Designing an antibody against an Actibacterium HPt domain-containing protein

The target, an HPt domain-containing protein from Actibacterium, whose residues carry no prefix: MDPERLALLYVELGEARAQAAVARAMEDLAVTLERMKGYLRAGRSSGLVQGAHRICDIADPLGLSSLSRVAADVGEAAGAGDKVAQAATVARLERVAGRSLKMVWDLQDMSG

The starting antibody Fv, with heavy (H:) and light (L:) chains each numbered sequentially: VH: EVTLKESGPALVKPTQTLTLTCTFSGFPDDDDGITIGWIRQPPGKALEWLANIFYNDEKFYNPSLKNRLTISKDTSKNQVVLTMTNMDPVDTATYYCARVFFGILIVWGQGTMVTVSS VL: DIQMTQSPSSLSASVGDRVTITCLASEDINEQLAWYQQKPGKAPKLLIYAADILKSGVPSRFSGSGSGTDYTLTISSLQPEDFATYYCQQGYSLPLTFGGGTKVEIK

Predicted structure:
Amino acid sequence: MDPERLALLYVELGEARAQAAVARAMEDLAVTLERMKGYLRAGRSSGLVQGAHRICDIADPLGLSSLSRVAADVGEAAGAGDKVAQAATVARLERVAGRSLKMVWDLQDMSG
Amino acid sequence: EVTLKESGPALVKPTQTLTLTCTFSGFPDDDDGITIGWIRQPPGKALEWLANIFYNDEKFYNPSLKNRLTISKDTSKNQVVLTMTNMDPVDTATYYCARVFFGILIVWGQGTMVTVSS
Amino acid sequence: DIQMTQSPSSLSASVGDRVTITCLASEDINEQLAWYQQKPGKAPKLLIYAADILKSGVPSRFSGSGSGTDYTLTISSLQPEDFATYYCQQGYSLPLTFGGGTKVEIK
């Protein structure tokens, strides 16, 4: 995670608007990940490619570089039609997403 | 701060369809995207997740209750509606709506008790 | 589906006691575990999320720990207001699933 990207967001938007933008990004991450898991179970590789691009678009502005990198790996596995790699990289994406969310959540205090 | 309140019938006969409404408020004006889930709890028993509807209208259901559940959202009224078909006495429970964030139920409604009996 | 096995199902304790509740997941849940407190007739309240992070306003006597499949909620010095039922919940994979609950009663 690159904390300078988050700090710049706070400077540019102010605390209230930056917190709202991060919260919306985390909601987008959550729904995209659930959609991708559905596509994996259905064998729909094009959905995984689309989801991977979406995750990168969410992650990059927040400085979540590990998340963006694993999402790219999912897209690569899906583009290659490699079912074993798709399952493995989606599982890794889930783990990295959970860790990334935990770090951002500490900064945001989602309870209010 | 988000607040939620469930409404619906307290008594339903077997085979009828249950309709529950979750009304929510207290979210920021330019953030109309909250994710809502439904959970139930039979008297004296553990909690069971029923369904989620994400802020972008994506829906996910507990597979053990598939084909019985429908969840929908009316953003103009700040409401989420759950319907559950073919009610049975085993479905007697307190039904909660909750704000969901990344799989965590961060804010709960007070719950509404639904009894299914003849 | 990920099954959550919570133990004990009930316990009796005195004010001031250290209480430990465990939650076992049927597979690795990557610390995406929440703990809830529920008092009779009330909705559950979130205490801990991400296995070990206290929700704002929760007393520091509550703590969570664990990783992989094994998770623990600890109350370091039980207070009268802590007599309640506690639930763990995994948020890693749908369907979301809960432990069976632990009822903490006064001795």

All structures and outcomes here come from computer predictions of the binding interface, not from measurements.

What does H:Ile106Phe do in CDR-H3?

Result: The mutant ranks worse than the starting design, which remains the baseline. Either side chain rests against Trp105, but H:Phe101 loses Leu101 and H:Phe102 loses Ala97. The larger ring may displace its neighbours in the loop.

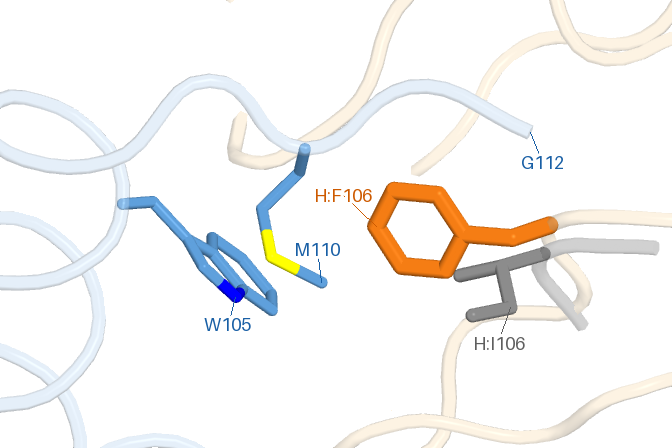
H:Ile106Phe near Trp105, Met110 and Gly112, with the old side chain gray, the new one orange and target residues blue. Here and below, any dashes link polar atoms that lie close in one sampled model; only those that persist from model to model count as bonds in the text.

What happens when H:Gly103Lys adds a charged side chain to the same loop?

Result: It is predicted to bind more tightly and becomes the baseline. Glycine has no steady target contact, whereas lysine forms a salt bridge with Glu34, which probably outweighs the like charge of nearby Lys37. H:Phe102 also gains a backbone hydrogen bond to Glu27.

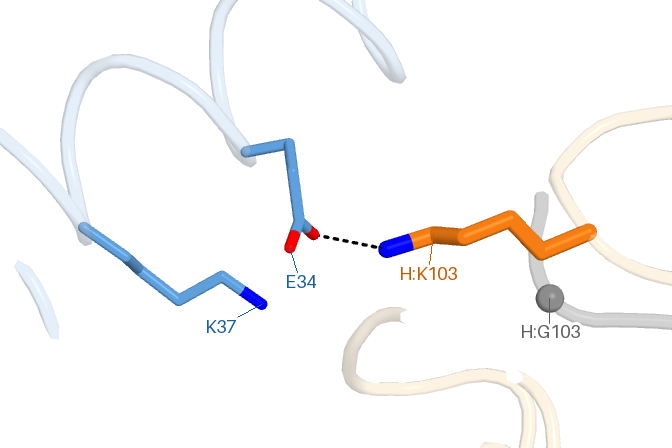
H:Gly103Lys with target Glu34 and Lys37.

Does H:Ile34Leu in CDR-H1 make a difference?

Result: It scores about level with the baseline and is not kept. Neither isomer makes steady contact with the target.

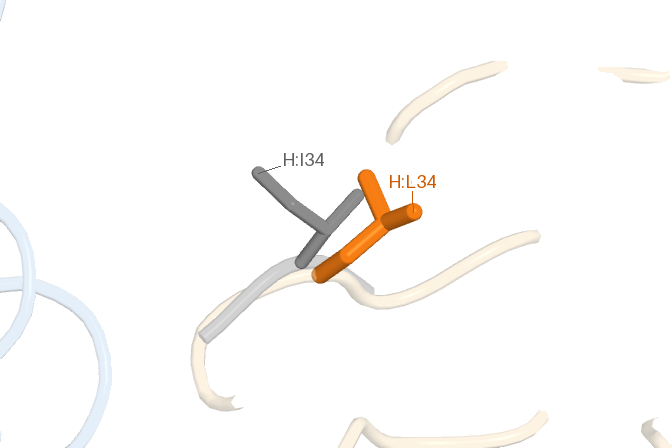
H:Ile34Leu, with no target residue close enough to draw.

How does H:Lys103Gln/L:Asn30Trp/L:Ile53Trp fare?

Result: It scores far below the baseline. Glutamine reduces the Glu34 salt bridge to a hydrogen bond. In CDR-L1, L:Trp30 still meets Arg95 but gives up the hydrogen bond to the Glu94 backbone. In CDR-L2, L:Trp53 keeps Lys102 and adds Asp106. The polar losses may outweigh the added surface, though no mutation is isolated.

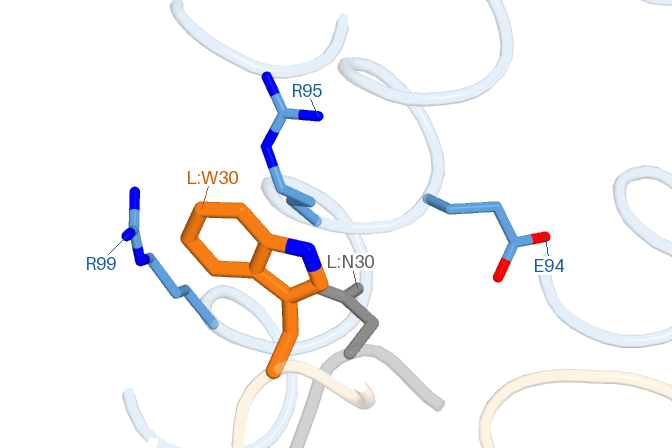
L:Asn30Trp with target Glu94, Arg95 and Arg99.

What about H:Val100Asn/L:Asn30Tyr/L:Tyr49Ile?

Result: This mutant outperforms the baseline in silico, and all three mutations are carried forward. In CDR-H3, H:Asn100 hydrogen-bonds to Glu27, which valine only grazes. L:Tyr30 trades the bond to the Glu94 backbone for broad contact across Ala91, Glu94 and Arg95, and L:Asp28 gains a salt bridge with Arg95. Framework L:Ile49 stays against Trp105 without tyrosine's hydrogen bond. The credit belongs to the set.

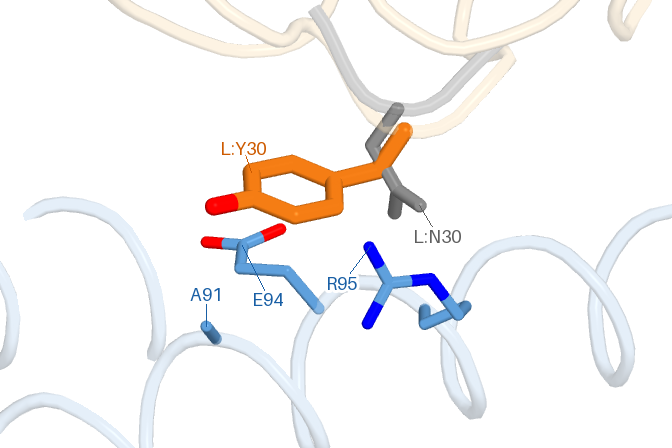
L:Asn30Tyr with target Ala91, Glu94 and Arg95.

What follows from H:Phe101Val/L:Ile53Ser/L:Leu94Asp?

Result: The mutant is predicted to bind more weakly. H:Phe101 nestles among Ala23, Met26, Leu101, Trp105 and Gln108, whereas valine reaches only Met110. In CDR-L3, L:Asp94 replaces leucine's contact and backbone hydrogen bond with Glu34 by a like charge beside it. L:Ser53 swaps packing against Lys102 for hydrogen bonds to Lys102 and Asp106, apparently too little to compensate.

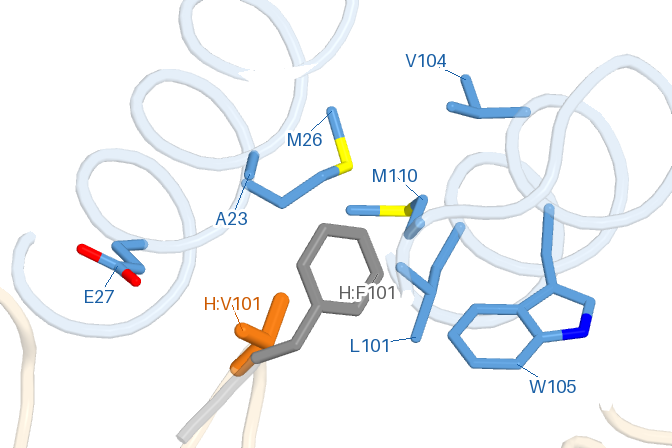
H:Phe101Val with target Ala23, Met26, Leu101, Trp105 and Met110.

What if H:Asn56Gly removes a side chain from CDR-H2?

Result: The ranking hardly moves, and the baseline stands. Asparagine only brushes Asp28, and glycine makes no steady contact. H:Glu58 loses its salt bridge with Arg35, at no evident net cost.

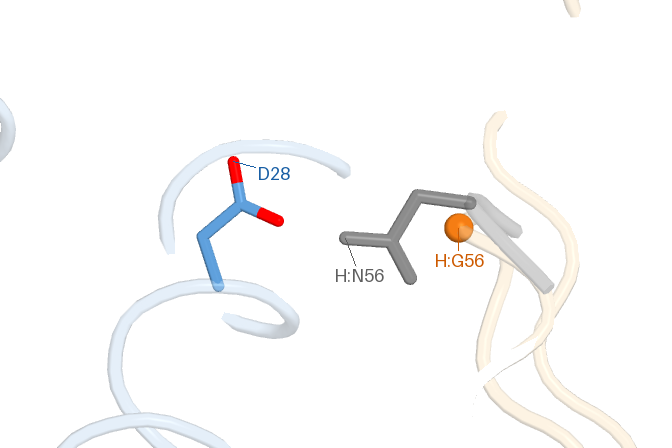
H:Asn56Gly with target Asp28.

How does the complex respond to L:Ala50Asp in CDR-L2?

Result: The mutation is predicted to destabilize it greatly. Alanine fits against Lys102. Aspartate might seem a natural partner for that lysine, yet it forms no salt bridge and only skims Gly98, Leu101 and Lys102. H:Thr35 and H:Phe54 also lose Glu27. The site may be too tight for a carboxylate, which is costly to bury unpaired.

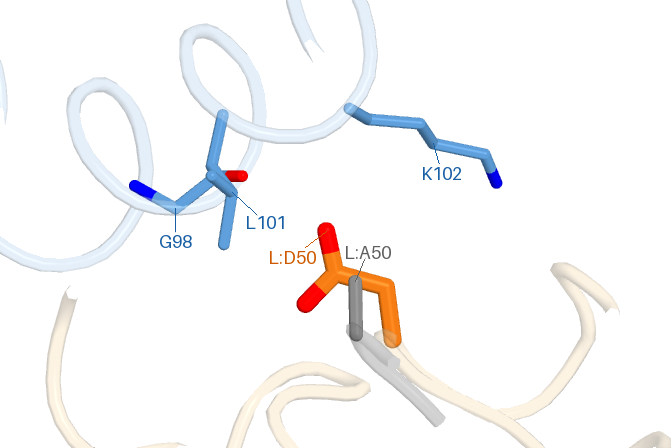
L:Ala50Asp with target Gly98, Leu101 and Lys102.

Where does H:Phe54Trp/H:Asn100Leu/L:Ile49Tyr rank?

Result: It ranks worse than the baseline. In CDR-H2, H:Trp54 keeps Glu27 and Val31 and adds hydrogen bonding to Glu27, while L:Tyr49 regains its bond to Trp105. Nonpolar H:Leu100, however, cannot make asparagine's bond to Glu27, and H:Phe60 loses Val31. New hydrogen bonds need not make up for losses elsewhere.

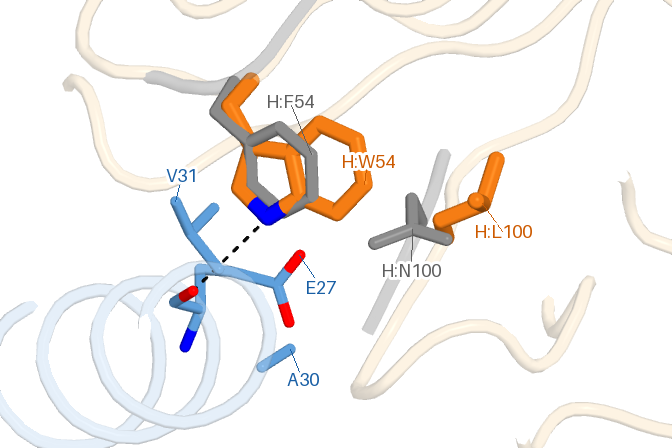
H:Phe54Trp/H:Asn100Leu with target Glu27, Ala30 and Val31.

Does L:Leu54Ser in CDR-L2 change anything?

Result: Predicted binding is about the same, so leucine stays. It lightly touches Trp105 and Asp109, and serine just reaches Trp105, suggesting a peripheral position.

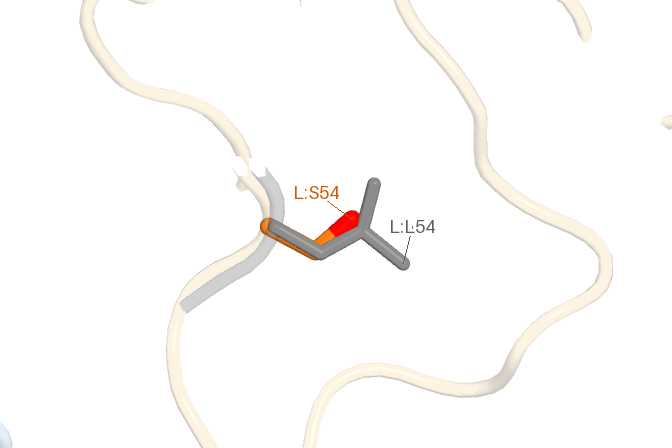
L:Leu54Ser, with no target residue near enough to show.

What is the effect of H:Glu58Asp/H:Ile106Trp/L:Tyr30Ser?

Result: The mutant underperforms in silico by a wide margin. H:Asp58 preserves the Val31 contact and the Arg35 salt bridge, so the other mutations are likelier causes. H:Trp106 leaves Trp105 for Met110, and small L:Ser30 merely grazes Arg95 and Gly98, whereas tyrosine covers Ala91, Glu94 and Arg95.

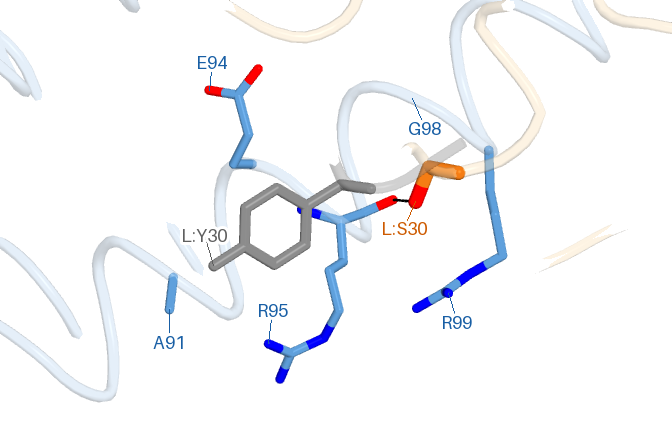
L:Tyr30Ser with target Ala91, Glu94, Arg95, Gly98 and Arg99.

How does H:Phe54His/H:Lys103Glu/L:Asp28Glu compare with the baseline?

Result: It ranks far worse. H:His54 holds Val31 but lets go of Glu27. H:Glu103 loses Ala30 and the salt bridge with Glu34, which probably now repels it. L:Glu28 keeps aspartate's charge yet loses the Arg95 salt bridge, so length may matter there.

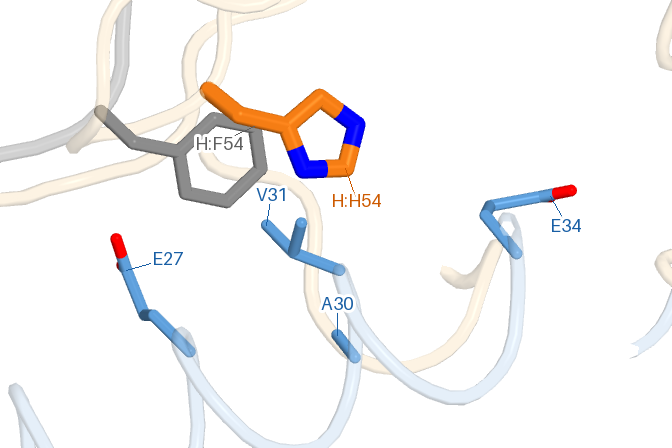
H:Phe54His with target Glu27, Ala30, Val31 and Glu34.

What happens when H:Phe102Tyr adds a hydroxyl to CDR-H3?

Result: It scores on a par with the baseline and is not adopted. Both rings sit among Met26, Leu29, Ala30 and Leu101, and the backbone bond to Glu27 survives. Tyrosine loses Leu33, but the shared ring seems to do most of the work.

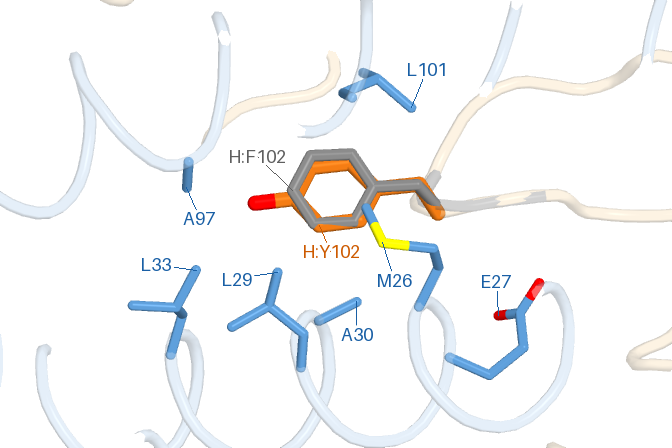
H:Phe102Tyr with target Met26, Glu27, Leu29, Ala30, Leu33 and Leu101.

What does H:Lys103Asp do on its own?

Result: The mutant is predicted to bind far more weakly. The Ala30 contact and Glu34 salt bridge give way to a negative charge beside Glu34. Together with the glycine, glutamine and glutamate variants, this suggests that the position favors a positive charge able to reach Glu34, despite Lys37.

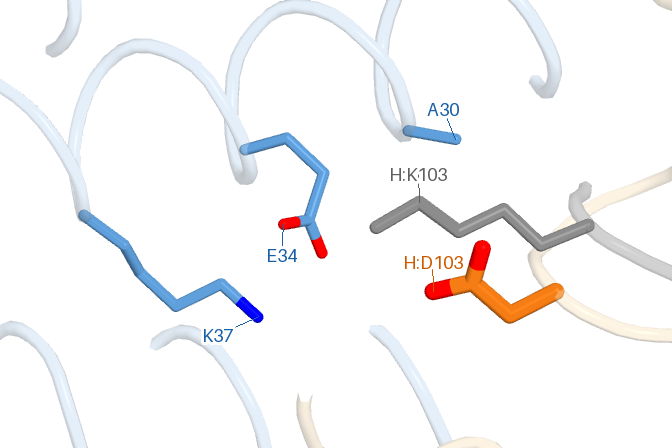
H:Lys103Asp with target Ala30, Glu34 and Lys37.

How does H:Tyr55Trp/L:Tyr30Glu/L:Gln32Asn perform?

Result: It scores below the baseline. In CDR-H2, H:Trp55 retains tyrosine's contacts with Arg24, Glu27 and Asp28 and adds a bond to the Arg24 backbone. The cost probably lies in CDR-L1, where L:Glu30 touches only Arg95, without a salt bridge, and the shorter L:Asn32 loses glutamine's hydrogen bonds to Glu94. L:Asp28 also loses its pairing with Arg95.

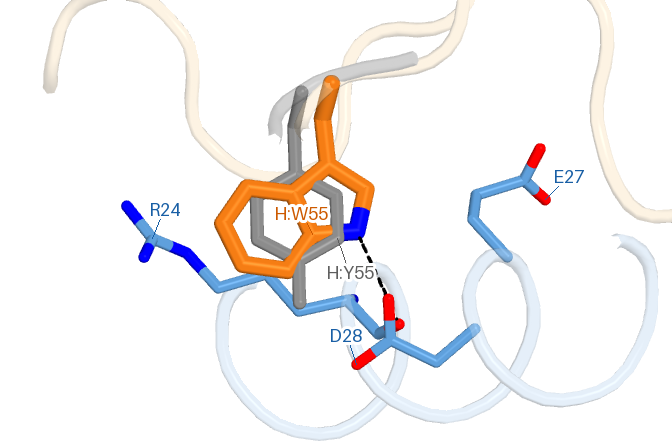
H:Tyr55Trp with target Arg24, Glu27 and Asp28.

What comes of H:Phe54Tyr/H:Ile106Phe/L:Ile49Tyr?

Result: The combination is predicted to destabilize the complex. H:Tyr54 keeps Glu27 and Val31, and H:Phe106 keeps Trp105, but L:Tyr49 shifts from Trp105 to Leu101 and Lys102. Crowding around Trp105 is plausible, since H:Ile106Phe alone also underperforms in the starting design.

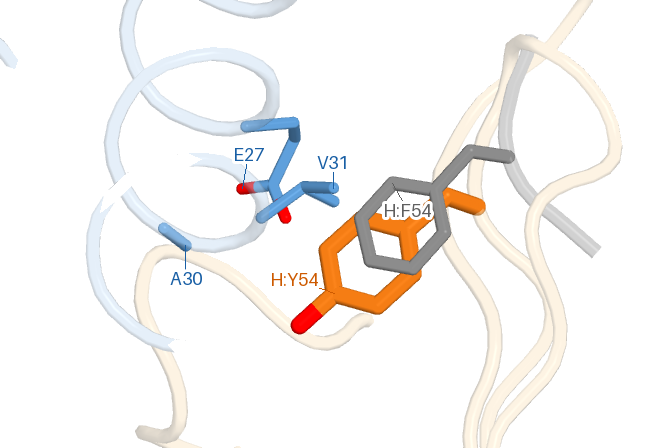
H:Phe54Tyr with target Glu27, Ala30 and Val31.

What about H:Pro28Gly/H:Thr35Asn/L:Ile53His?

Result: It ranks about the same, and the baseline is retained. In CDR-H1, H:Gly28 loses proline's contact with Ala16. H:Asn35 adds a hydrogen bond to Glu27, which threonine only rests against, but H:Asn100 loses its own. L:His53 keeps Lys102 and bonds to Asp106. The gains and losses may cancel.

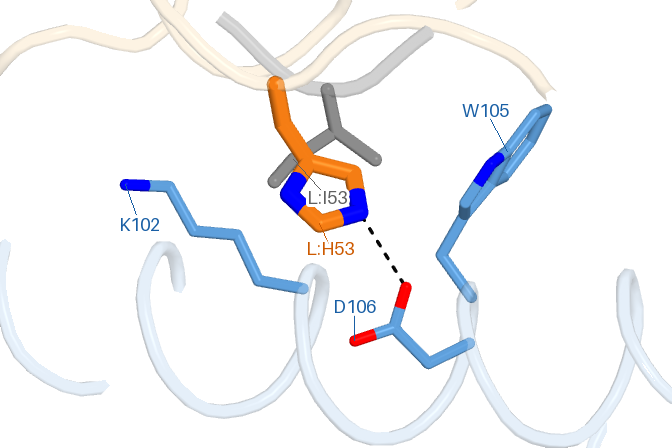
L:Ile53His with target Lys102, Trp105 and Asp106.

The best design overall carries H:Val100Asn/H:Gly103Lys/L:Asn30Tyr/L:Tyr49Ile and ranks far better than the start, with a confidently predicted interface. Its sequence is: VH: EVTLKESGPALVKPTQTLTLTCTFSGFPDDDDGITIGWIRQPPGKALEWLANIFYNDEKFYNPSLKNRLTISKDTSKNQVVLTMTNMDPVDTATYYCARNFFKILIVWGQGTMVTVSS VL: DIQMTQSPSSLSASVGDRVTITCLASEDIYEQLAWYQQKPGKAPKLLIIAADILKSGVPSRFSGSGSGTDYTLTISSLQPEDFATYYCQQGYSLPLTFGGGTKVEIK

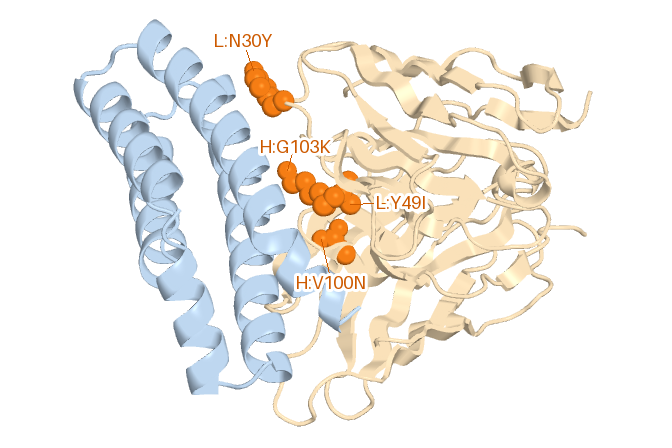
The final complex, with the target pale blue, the binder pale orange and side chains that differ from the start as orange spheres.

Against this target's helices, the predictions favor an aromatic core with well-placed polar partners around it. H:Phe101 and H:Phe102 cover the hydrophobic patch around Met26 and Leu101, with tyrosine tolerated at H:102. The clearest single gain is lysine at H:103, paired with Glu34. A hydrogen-bond donor at H:100 for Glu27, tyrosine at L:30 over Glu94 and Arg95, and isoleucine at L:49 against Trp105 are favored as a group. The best model also keeps the rings of H:Phe54 and H:Tyr55 against Glu27, L:Gln32 bonded to Glu94, and L:Asp28 paired with Arg95.

The predictions disfavor an acid at H:103, aspartate in place of the small L:Ala50, and an aromatic ring in place of H:Ile106. With less certainty, because the evidence comes from combined mutations, they also argue against shrinking H:Phe101, L:Tyr30 or L:Gln32, and against placing an acid at L:94 beside Glu34.